# A nanobody against a bacterial MoaD/ThiS family protein

## The starting design and how it sits

The starting design is a nanobody (VHH) that rests against a bacterial MoaD/ThiS family protein through two of its binding loops, CDR2 and CDR3. Every structure and every effect on binding described here is inferred by computation, and none has been observed in an experiment.

Target sequence: MVQVHFTAHLQRVAPENPIDGAGSTIREVLASVFAKTPGLKTYILDDQDRLRIHIAVFLDGEHLRGSDILSQPVKPDSELYILQALSGGDN

Starting nanobody sequence: QVQLVESGGGLVQPGGSLRLSCAASGFTDDDYAMGWFRQDPGKEREFVAALFIKYDFPAYADSVKGRFTISRDNAKNTLYLQMNNPKPEDTAVYYCARARPLNLIIRPDEVDYWGQGTQVTVSS

Computed backbone of the complex, before any changes:
Amino acid sequence: MVQVHFTAHLQRVAPENPIDGAGSTIREVLASVFAKTPGLKTYILDDQDRLRIHIAVFLDGEHLRGSDILSQPVKPDSELYILQALSGGDN
Amino acid sequence: QVQLVESGGGLVQPGGSLRLSCAASGFTDDDYAMGWFRQDPGKEREFVAALFIKYDFPAYADSVKGRFTISRDNAKNTLYLQMNNPKPEDTAVYYCARARPLNLIIRPDEVDYWGQGTQVTVSS
């Protein structure tokens, strides 16, 4: 099971932290977490199922960048960190 | 220019507490981490804790989890390390640092600015 960690700002909608997710990619893991945690998806993904611009993803400690983050493979013992930026406004 | 000024070091008893401060200036954005490293004589600097400023997200070395807390005064750009229940092995020079790391556990070679260090001594 992949452990999925959220920042304190997301913990208000995700009461269990870390939470276990299942899947072979980040997208699949997040989908399993969204099924357990109503309302979380809209904070992380936009209406086109892309990561929102203020969301950073760390996989096994590494900051992932680029347009294909969600398709990245995960290991069964991976740790996934989903962090929301505090920056002012929606820059 | 970026400047980091540590304070709050000193002598502390095991089981007591001590708070380190790092006043920071000269920053132009929030895409960095600030943190603390420590160093014993003859050893490499060791990661202790960091706060990823953009995300307000703390990371800790396993050796200090549950005992040390990192925090920041949002208004004053001052980083704190609260050291609770210190042990003799926590004795070291503590350095404030700024980095733009690729990883949650920050390596010393990812640090772009160091403070001058403050001595913490945990005695019996």
């Amino acid at each position: 099971m992949v452990q999925v960690h959220f920042t304190a700002h997301l913990q208000r909608v995700a009461p269990e932290n870390p939470i276990d997710g299942a899947g072979s990619t980040i997208r699949e893991v997040l989908a399993s977490v969204f099924a357990k945690t109503p309302g979380l998806k809209t904070y992380i993904l936009d209406d086109q199922d892309r990561l929102r611009i203020h969301i950073a993803v760390f996989l096994d400690g590494e900051h992932l960048r680029g347009s294909d983050i969600l398709s990245q493979p995960v290991k069964p013992d991976s740790e996934l960190y989903i962090l929301q930026a505090l920056s002012g406004g929606d820059n | 220019q970026v400047q980091l000024v540590e304070s709050g070091g000193g002598l502390v008893q095991p089981g007591g507490s001590l708070r380190l401060s790092c006043a920071a200036s000269g920053f132009t954005d929030d895409d960095y981490a600030m943190g603390w490293f420590r160093q014993d004589p003859g050893k490499e600097r060791e990661f202790v804790a960091a706060l990823f400023i953009k995300y307000d997200f703390p990371a800790y070395a396993d050796s200090v989890k549950g005992r040390f807390t990192i925090s920041r005064d949002n208004a004053k750009n001052t980083l704190y390390l609260q050291m609770n229940n210190p042990k003799p092995e926590d004795t070291a020079v503590y350095y404030c640092a700024r980095a733009r790391p690729l990883n949650l556990i920050i390596r010393p070679d990812e640090v772009d600015y160091w403070g001058q260090g403050t001595q913490v001594t945990v005695s019996s």

Residues are numbered sequentially along each chain, not by an antibody numbering scheme.

CDR2 covers a largely nonpolar patch of the target's strands and adjoining loops. The binder's Phe52 lies against target Phe58, while Tyr55 spreads over target Ala56, Leu83, Gln84 and Ala85. Binder Lys54 rests on target Ala85 and forms a backbone hydrogen bond with target Leu86. Alongside them, Asp56 contacts the target's His9 and Leu86, and Phe57 meets its Thr7, Tyr81 and Leu83.

CDR3 runs beside a target loop, where binder Leu102 and Leu104 make backbone-to-backbone hydrogen bonds with target His63 and Gly61, respectively. Leu104 also nestles against the target's Phe58, Gly61 and Tyr81.

Each step below makes one mutation in the current lead, the best design up to that point, and is judged against it.

## The strand face and the Gly61–His63 loop

Consider Tyr55→His in CDR2. Relative to the starting design, the predicted affinity is lowered, and tyrosine stays. Tyrosine spans target Ala56, Leu83, Gln84 and Ala85, whereas the histidine variant cannot be placed on the target with confidence, so there are no new contacts to compare. Histidine is smaller and more polar, and it may be a poorer cover for this mostly nonpolar surface.

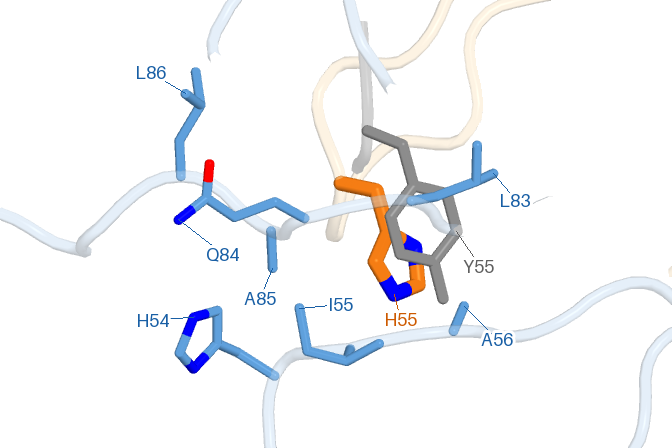
Tyr55→His near target Ala56, Leu83, Gln84 and Ala85, with the old side chain in gray, the new one in orange and the target's residues in blue. These views use one predicted model apiece and draw its polar contacts as dashes; the text goes by what most predictions agree on, which may be fewer bonds.

With Leu102→Val introduced in CDR3, the predicted affinity rises, and this design becomes the current lead. Valine keeps the backbone hydrogen bond that leucine makes with target His63, and the neighboring binder residue, Pro101, gains a hydrogen bond from its own backbone to His63. Valine branches close to the main chain and favors extended conformations, so it may help this stretch of CDR3 line up with the target loop.

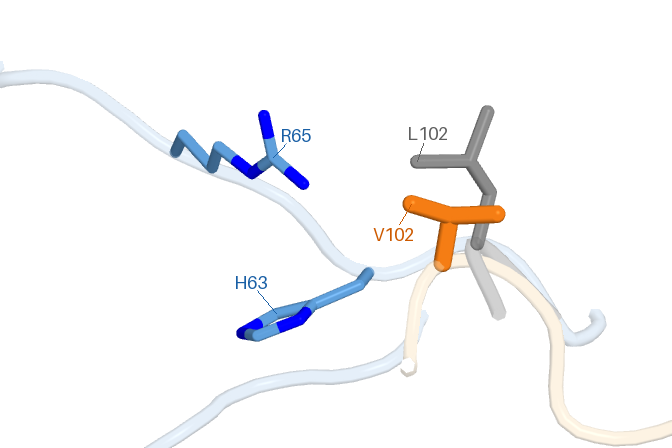
Leu102→Val, shown with target His63 and Arg65.

Introducing Leu104→Met, also in CDR3, leaves the modelled affinity about the same, so the current lead keeps leucine. Both side chains lie against target Phe58, Gly61 and Tyr81, and the backbone bond with Gly61 survives. Methionine is nonpolar, flexible and close to leucine in volume, which probably lets it fill the same space.

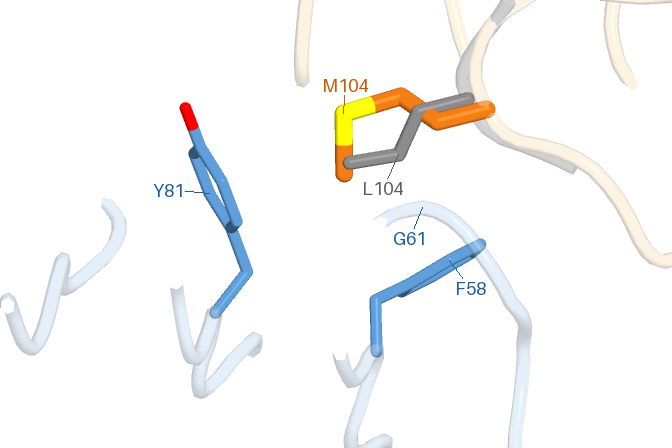
Leu104→Met, shown with target Phe58, Gly61 and Tyr81.

Next consider Asn103→Arg in the same loop. The predicted affinity is raised, and the mutation joins Val102 in the current lead. Asparagine only brushes target Gly61 and Glu62, while arginine forms a salt bridge with Glu62. Its long side chain brings a positive charge within reach of the glutamate's carboxylate, the likely source of the gain.

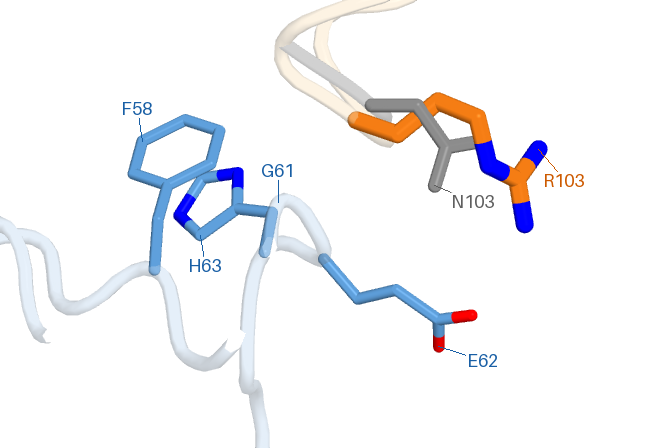
Asn103→Arg, shown with target Gly61, Glu62 and His63.

With Leu104→Pro, the computed affinity falls sharply, and the mutation is discarded. Leucine supplies both packing against target Phe58 and Tyr81 and a backbone bond with Gly61; with proline, no reliable bound arrangement emerges. Proline has no backbone NH to donate, restricts the shape of the loop and reaches less far than leucine or methionine. Any of these could contribute to the loss.

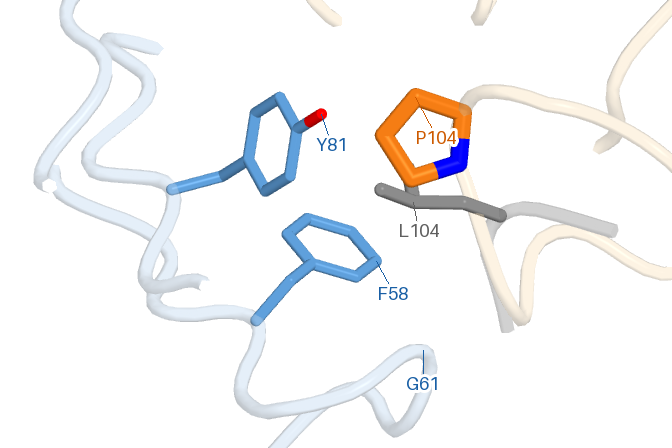
Leu104→Pro, shown with target Phe58, Gly61 and Tyr81.

## The CDR1 edge and the surroundings of target Phe58

Introducing Asp31→Glu in CDR1 keeps the predicted affinity roughly level, and aspartate is retained. Aspartate only grazes target Arg65, whereas glutamate, longer by one methylene group, forms a salt bridge with it. The new contact brings no evident benefit. At the edge of an interface, the attraction between two charges may do little more than repay the cost of shedding water and holding flexible side chains still.

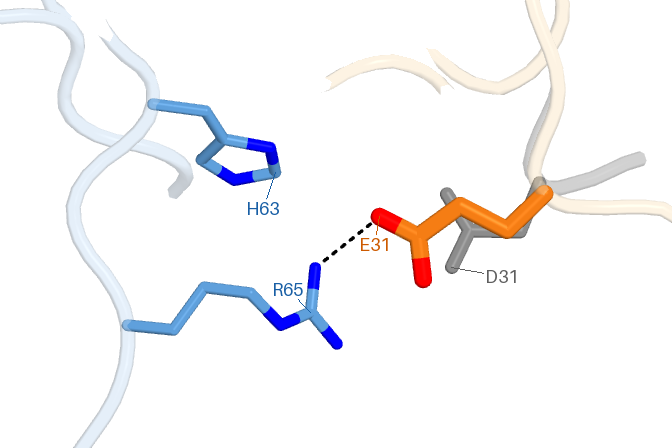
Asp31→Glu, shown with target His63 and Arg65.

Consider Phe52→Trp in CDR2. The predicted affinity drops far below that of the current lead, which keeps phenylalanine. The original ring packs against target Phe58, and tryptophan touches both Phe58 and His63, so the contacts alone do not explain the loss. One possibility is that the larger ring system fits awkwardly beside His63, where CDR3 also attaches.

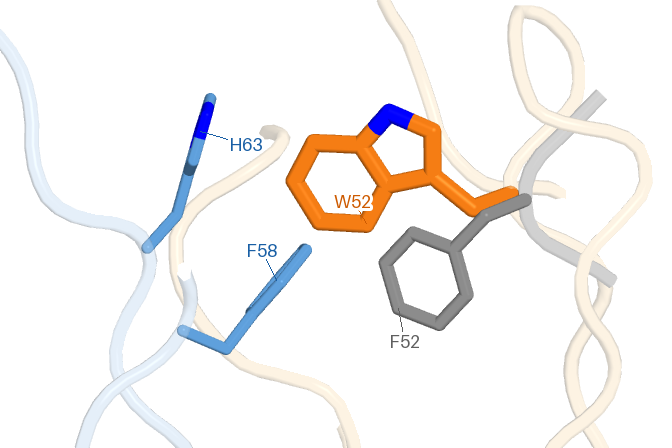
Phe52→Trp, shown with target Phe58 and His63.

With Leu104→Tyr in place, the modelled affinity falls steeply, and leucine again stays. Tyrosine preserves the backbone bond with target Gly61 and still lies against that residue, but it loses leucine's contacts with target Phe58 and Tyr81. A long, rigid ring with a polar tip seems unable to settle where leucine and methionine do. The backbone bond by itself appears insufficient.

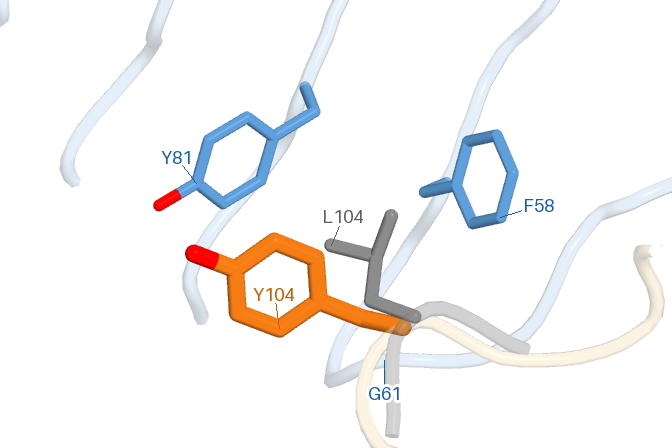
Leu104→Tyr, shown with target Phe58, Gly61 and Tyr81.

Introducing Phe52→Gly greatly lowers the predicted affinity, and it is not carried forward. The phenyl ring that lies against target Phe58 is gone, and glycine makes no lasting contact with the target. Removing the ring probably leaves a gap and may also loosen CDR2. Taken with the tryptophan result, this suggests that position 52 needs a side chain close to phenylalanine in size and shape.

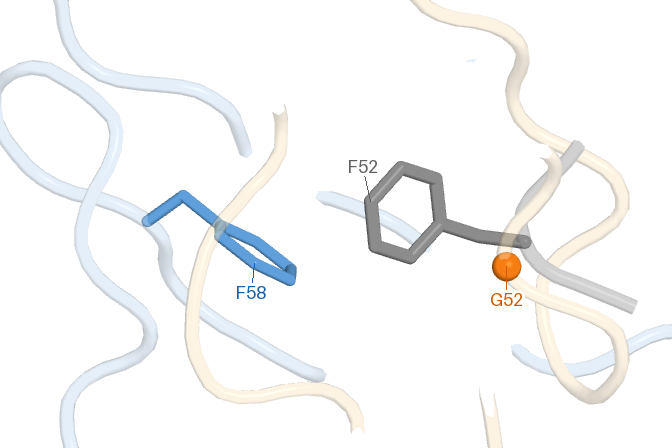
Phe52→Gly, shown with target Phe58.

## CDR2 along the target's Leu83–Leu86 stretch

Now consider Asp56→Asn. Relative to the current lead, the expected affinity is neither clearly raised nor lowered, so aspartate remains. In the current lead it rests against target Leu86, and asparagine does the same. The two side chains have nearly the same shape, which suggests that the negative charge matters little here.

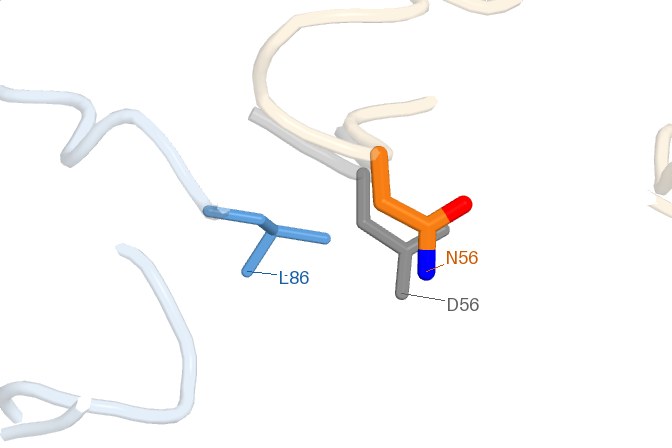
Asp56→Asn, shown with target Leu86.

With Tyr55→Trp, the predicted affinity holds about steady, and the current lead is unchanged. Tryptophan keeps tyrosine's contacts with target Ala56, Leu83, Gln84 and Ala85 and extends to Phe58 and His63. Position 55 appears to have room for a larger aromatic group, although the wider reach yields no clear gain. Tyrosine may already cover the useful part of this surface.

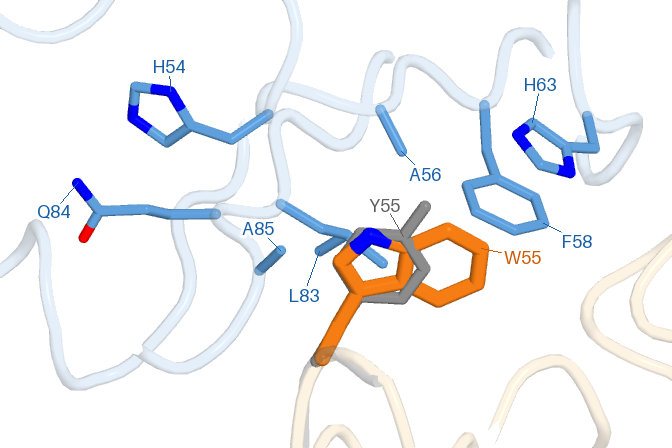
Tyr55→Trp, shown with target Ala56, Phe58, His63, Leu83, Gln84 and Ala85.

## The region around target His63 and the interface rim

Introducing Pro101→Arg in CDR3 lowers the computed affinity, and the mutation is dropped. Proline's contribution is a hydrogen bond from its backbone to target His63. Arginine keeps that bond, adds another to His63 and one from its backbone to target Arg65, and packs against Phe58 and His63. Binder Phe57 also regains its contact with target Thr7, which has lapsed since the starting design. However, the new positive charge sits close to that of Arg65, and their repulsion plausibly outweighs the additions.

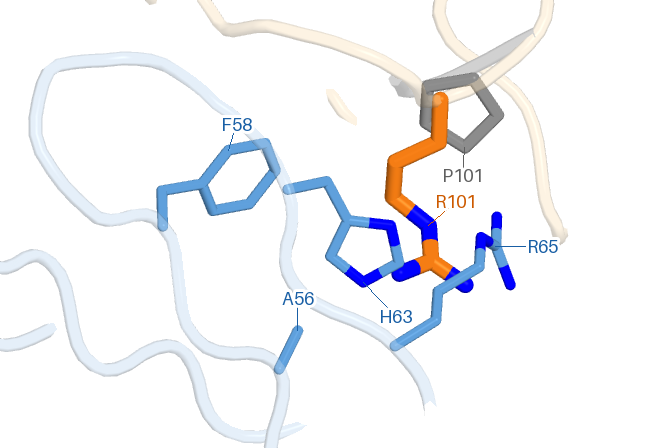
Pro101→Arg, shown with target Phe58, His63 and Arg65.

Consider Asp30→Ser in CDR1. The predicted affinity is essentially unchanged, and the current lead keeps aspartate. That side chain makes only glancing contact with target Ser87, and serine has no persistent contact at all. The position seems too peripheral for this change of size and charge to matter.

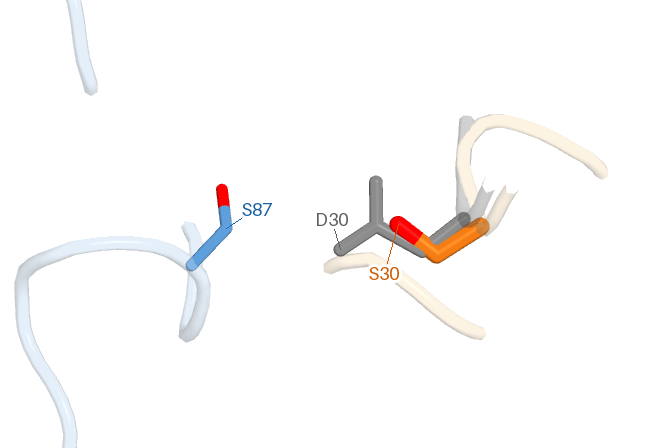
Asp30→Ser, shown with target Ser87.

With Pro101→Ile introduced, the predicted affinity rises, and this design takes over as the current lead. Proline's backbone bond to target His63 gives way to isoleucine packing against Phe58 and His63, while binder Phe57 again meets target Thr7. Arginine makes these same packing contacts, so they do not guarantee a gain. The likely difference is that isoleucine covers the two rings with a nonpolar side chain and places no positive charge beside target Arg65.

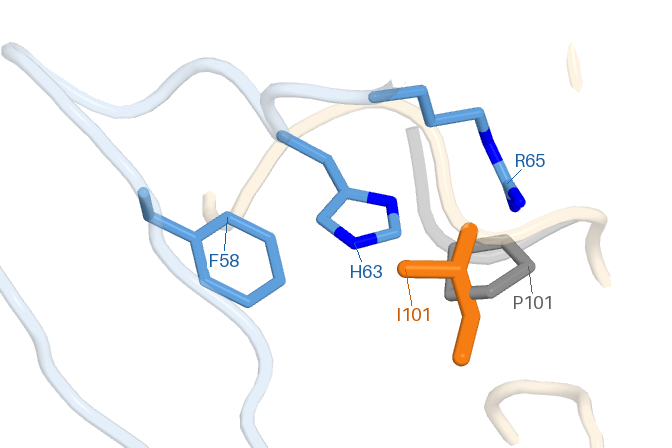
Pro101→Ile, shown with target Phe58, His63 and Arg65.

## The patch around target Ala56 and Leu83

Introducing Tyr55→Val lowers the modelled affinity, so tyrosine is kept. Valine still touches target Leu83 and Gln84 but no longer reaches Ala56 or Ala85, and binder Phe57 loses its contact with target Thr7. Nonpolar character alone seems insufficient here, probably because a short, branched side chain cannot span the patch as a broad ring does.

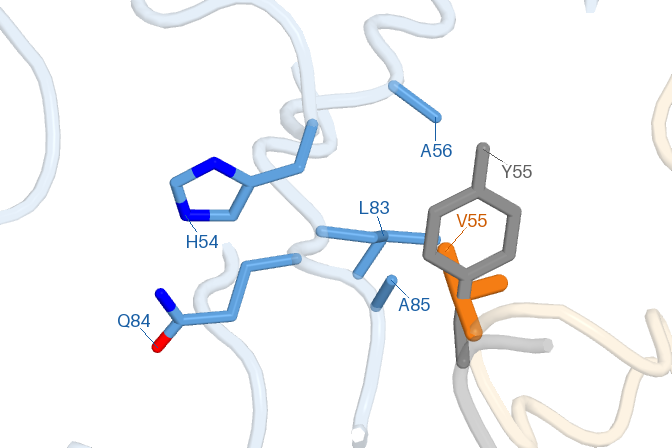
Tyr55→Val, shown with target Ala56, Leu83, Gln84 and Ala85.

Consider Tyr55→Ser. The predicted affinity is lowered relative to the current lead, and this mutation is also set aside. Serine retains the contact with target Leu83 but gives up those with Ala56, Gln84 and Ala85. It has a hydroxyl group, as tyrosine does, but no ring. With histidine, valine and serine all falling short and tryptophan holding level, the position appears to need a large aromatic surface.

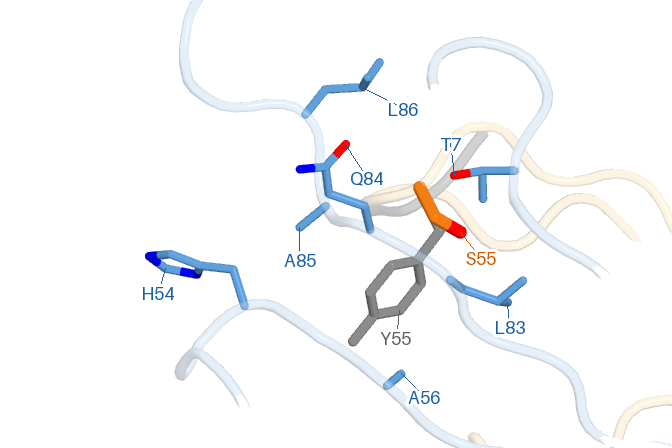
Tyr55→Ser, shown with target Ala56, Leu83, Gln84 and Ala85.

## What this target wants from a binder

The best design overall carries Pro101→Ile, Leu102→Val and Asn103→Arg, all in CDR3. Its predicted affinity is far higher than that of the starting design, and its interface is modelled with confidence.

Final nanobody sequence: QVQLVESGGGLVQPGGSLRLSCAASGFTDDDYAMGWFRQDPGKEREFVAALFIKYDFPAYADSVKGRFTISRDNAKNTLYLQMNNPKPEDTAVYYCARARIVRLIIRPDEVDYWGQGTQVTVSS

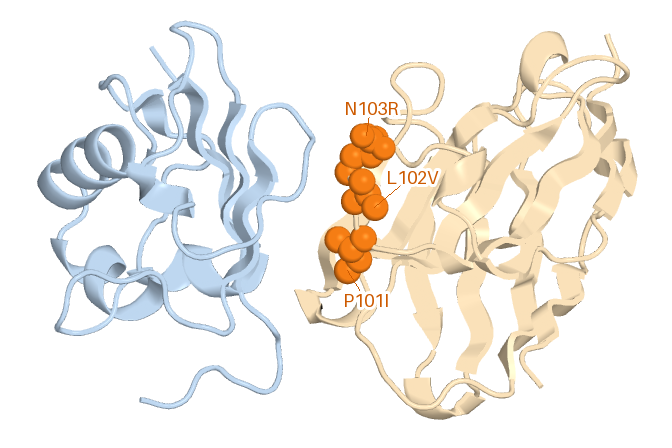
The whole final complex, with the target in pale blue, the binder in pale orange and the side chains that differ from the start as orange spheres.

The predictions favor well-fitted nonpolar side chains around target Phe58 and Leu83. On the binder, that means phenylalanine at 52, tyrosine or tryptophan at 55, isoleucine at 101, and leucine or methionine at 104. Binder Lys54 and Phe57 also contact the target in the final model, but neither is varied, so their preferences are unknown.

Along the target's Gly61–His63 loop, the predictions favor keeping the backbone bonds from binder positions 102 and 104, with valine at 102 and arginine at 103 to pair with target Glu62. The modest changes tried at binder positions 30, 31 and 56 make little predicted difference.

The models argue against tryptophan or glycine at 52, smaller side chains at 55, proline or tyrosine at 104, and a positive charge at 101, beside target Arg65. Extra contacts do not reliably raise the predicted affinity, which seems to depend more on whether each side chain suits its surroundings in size, shape and charge.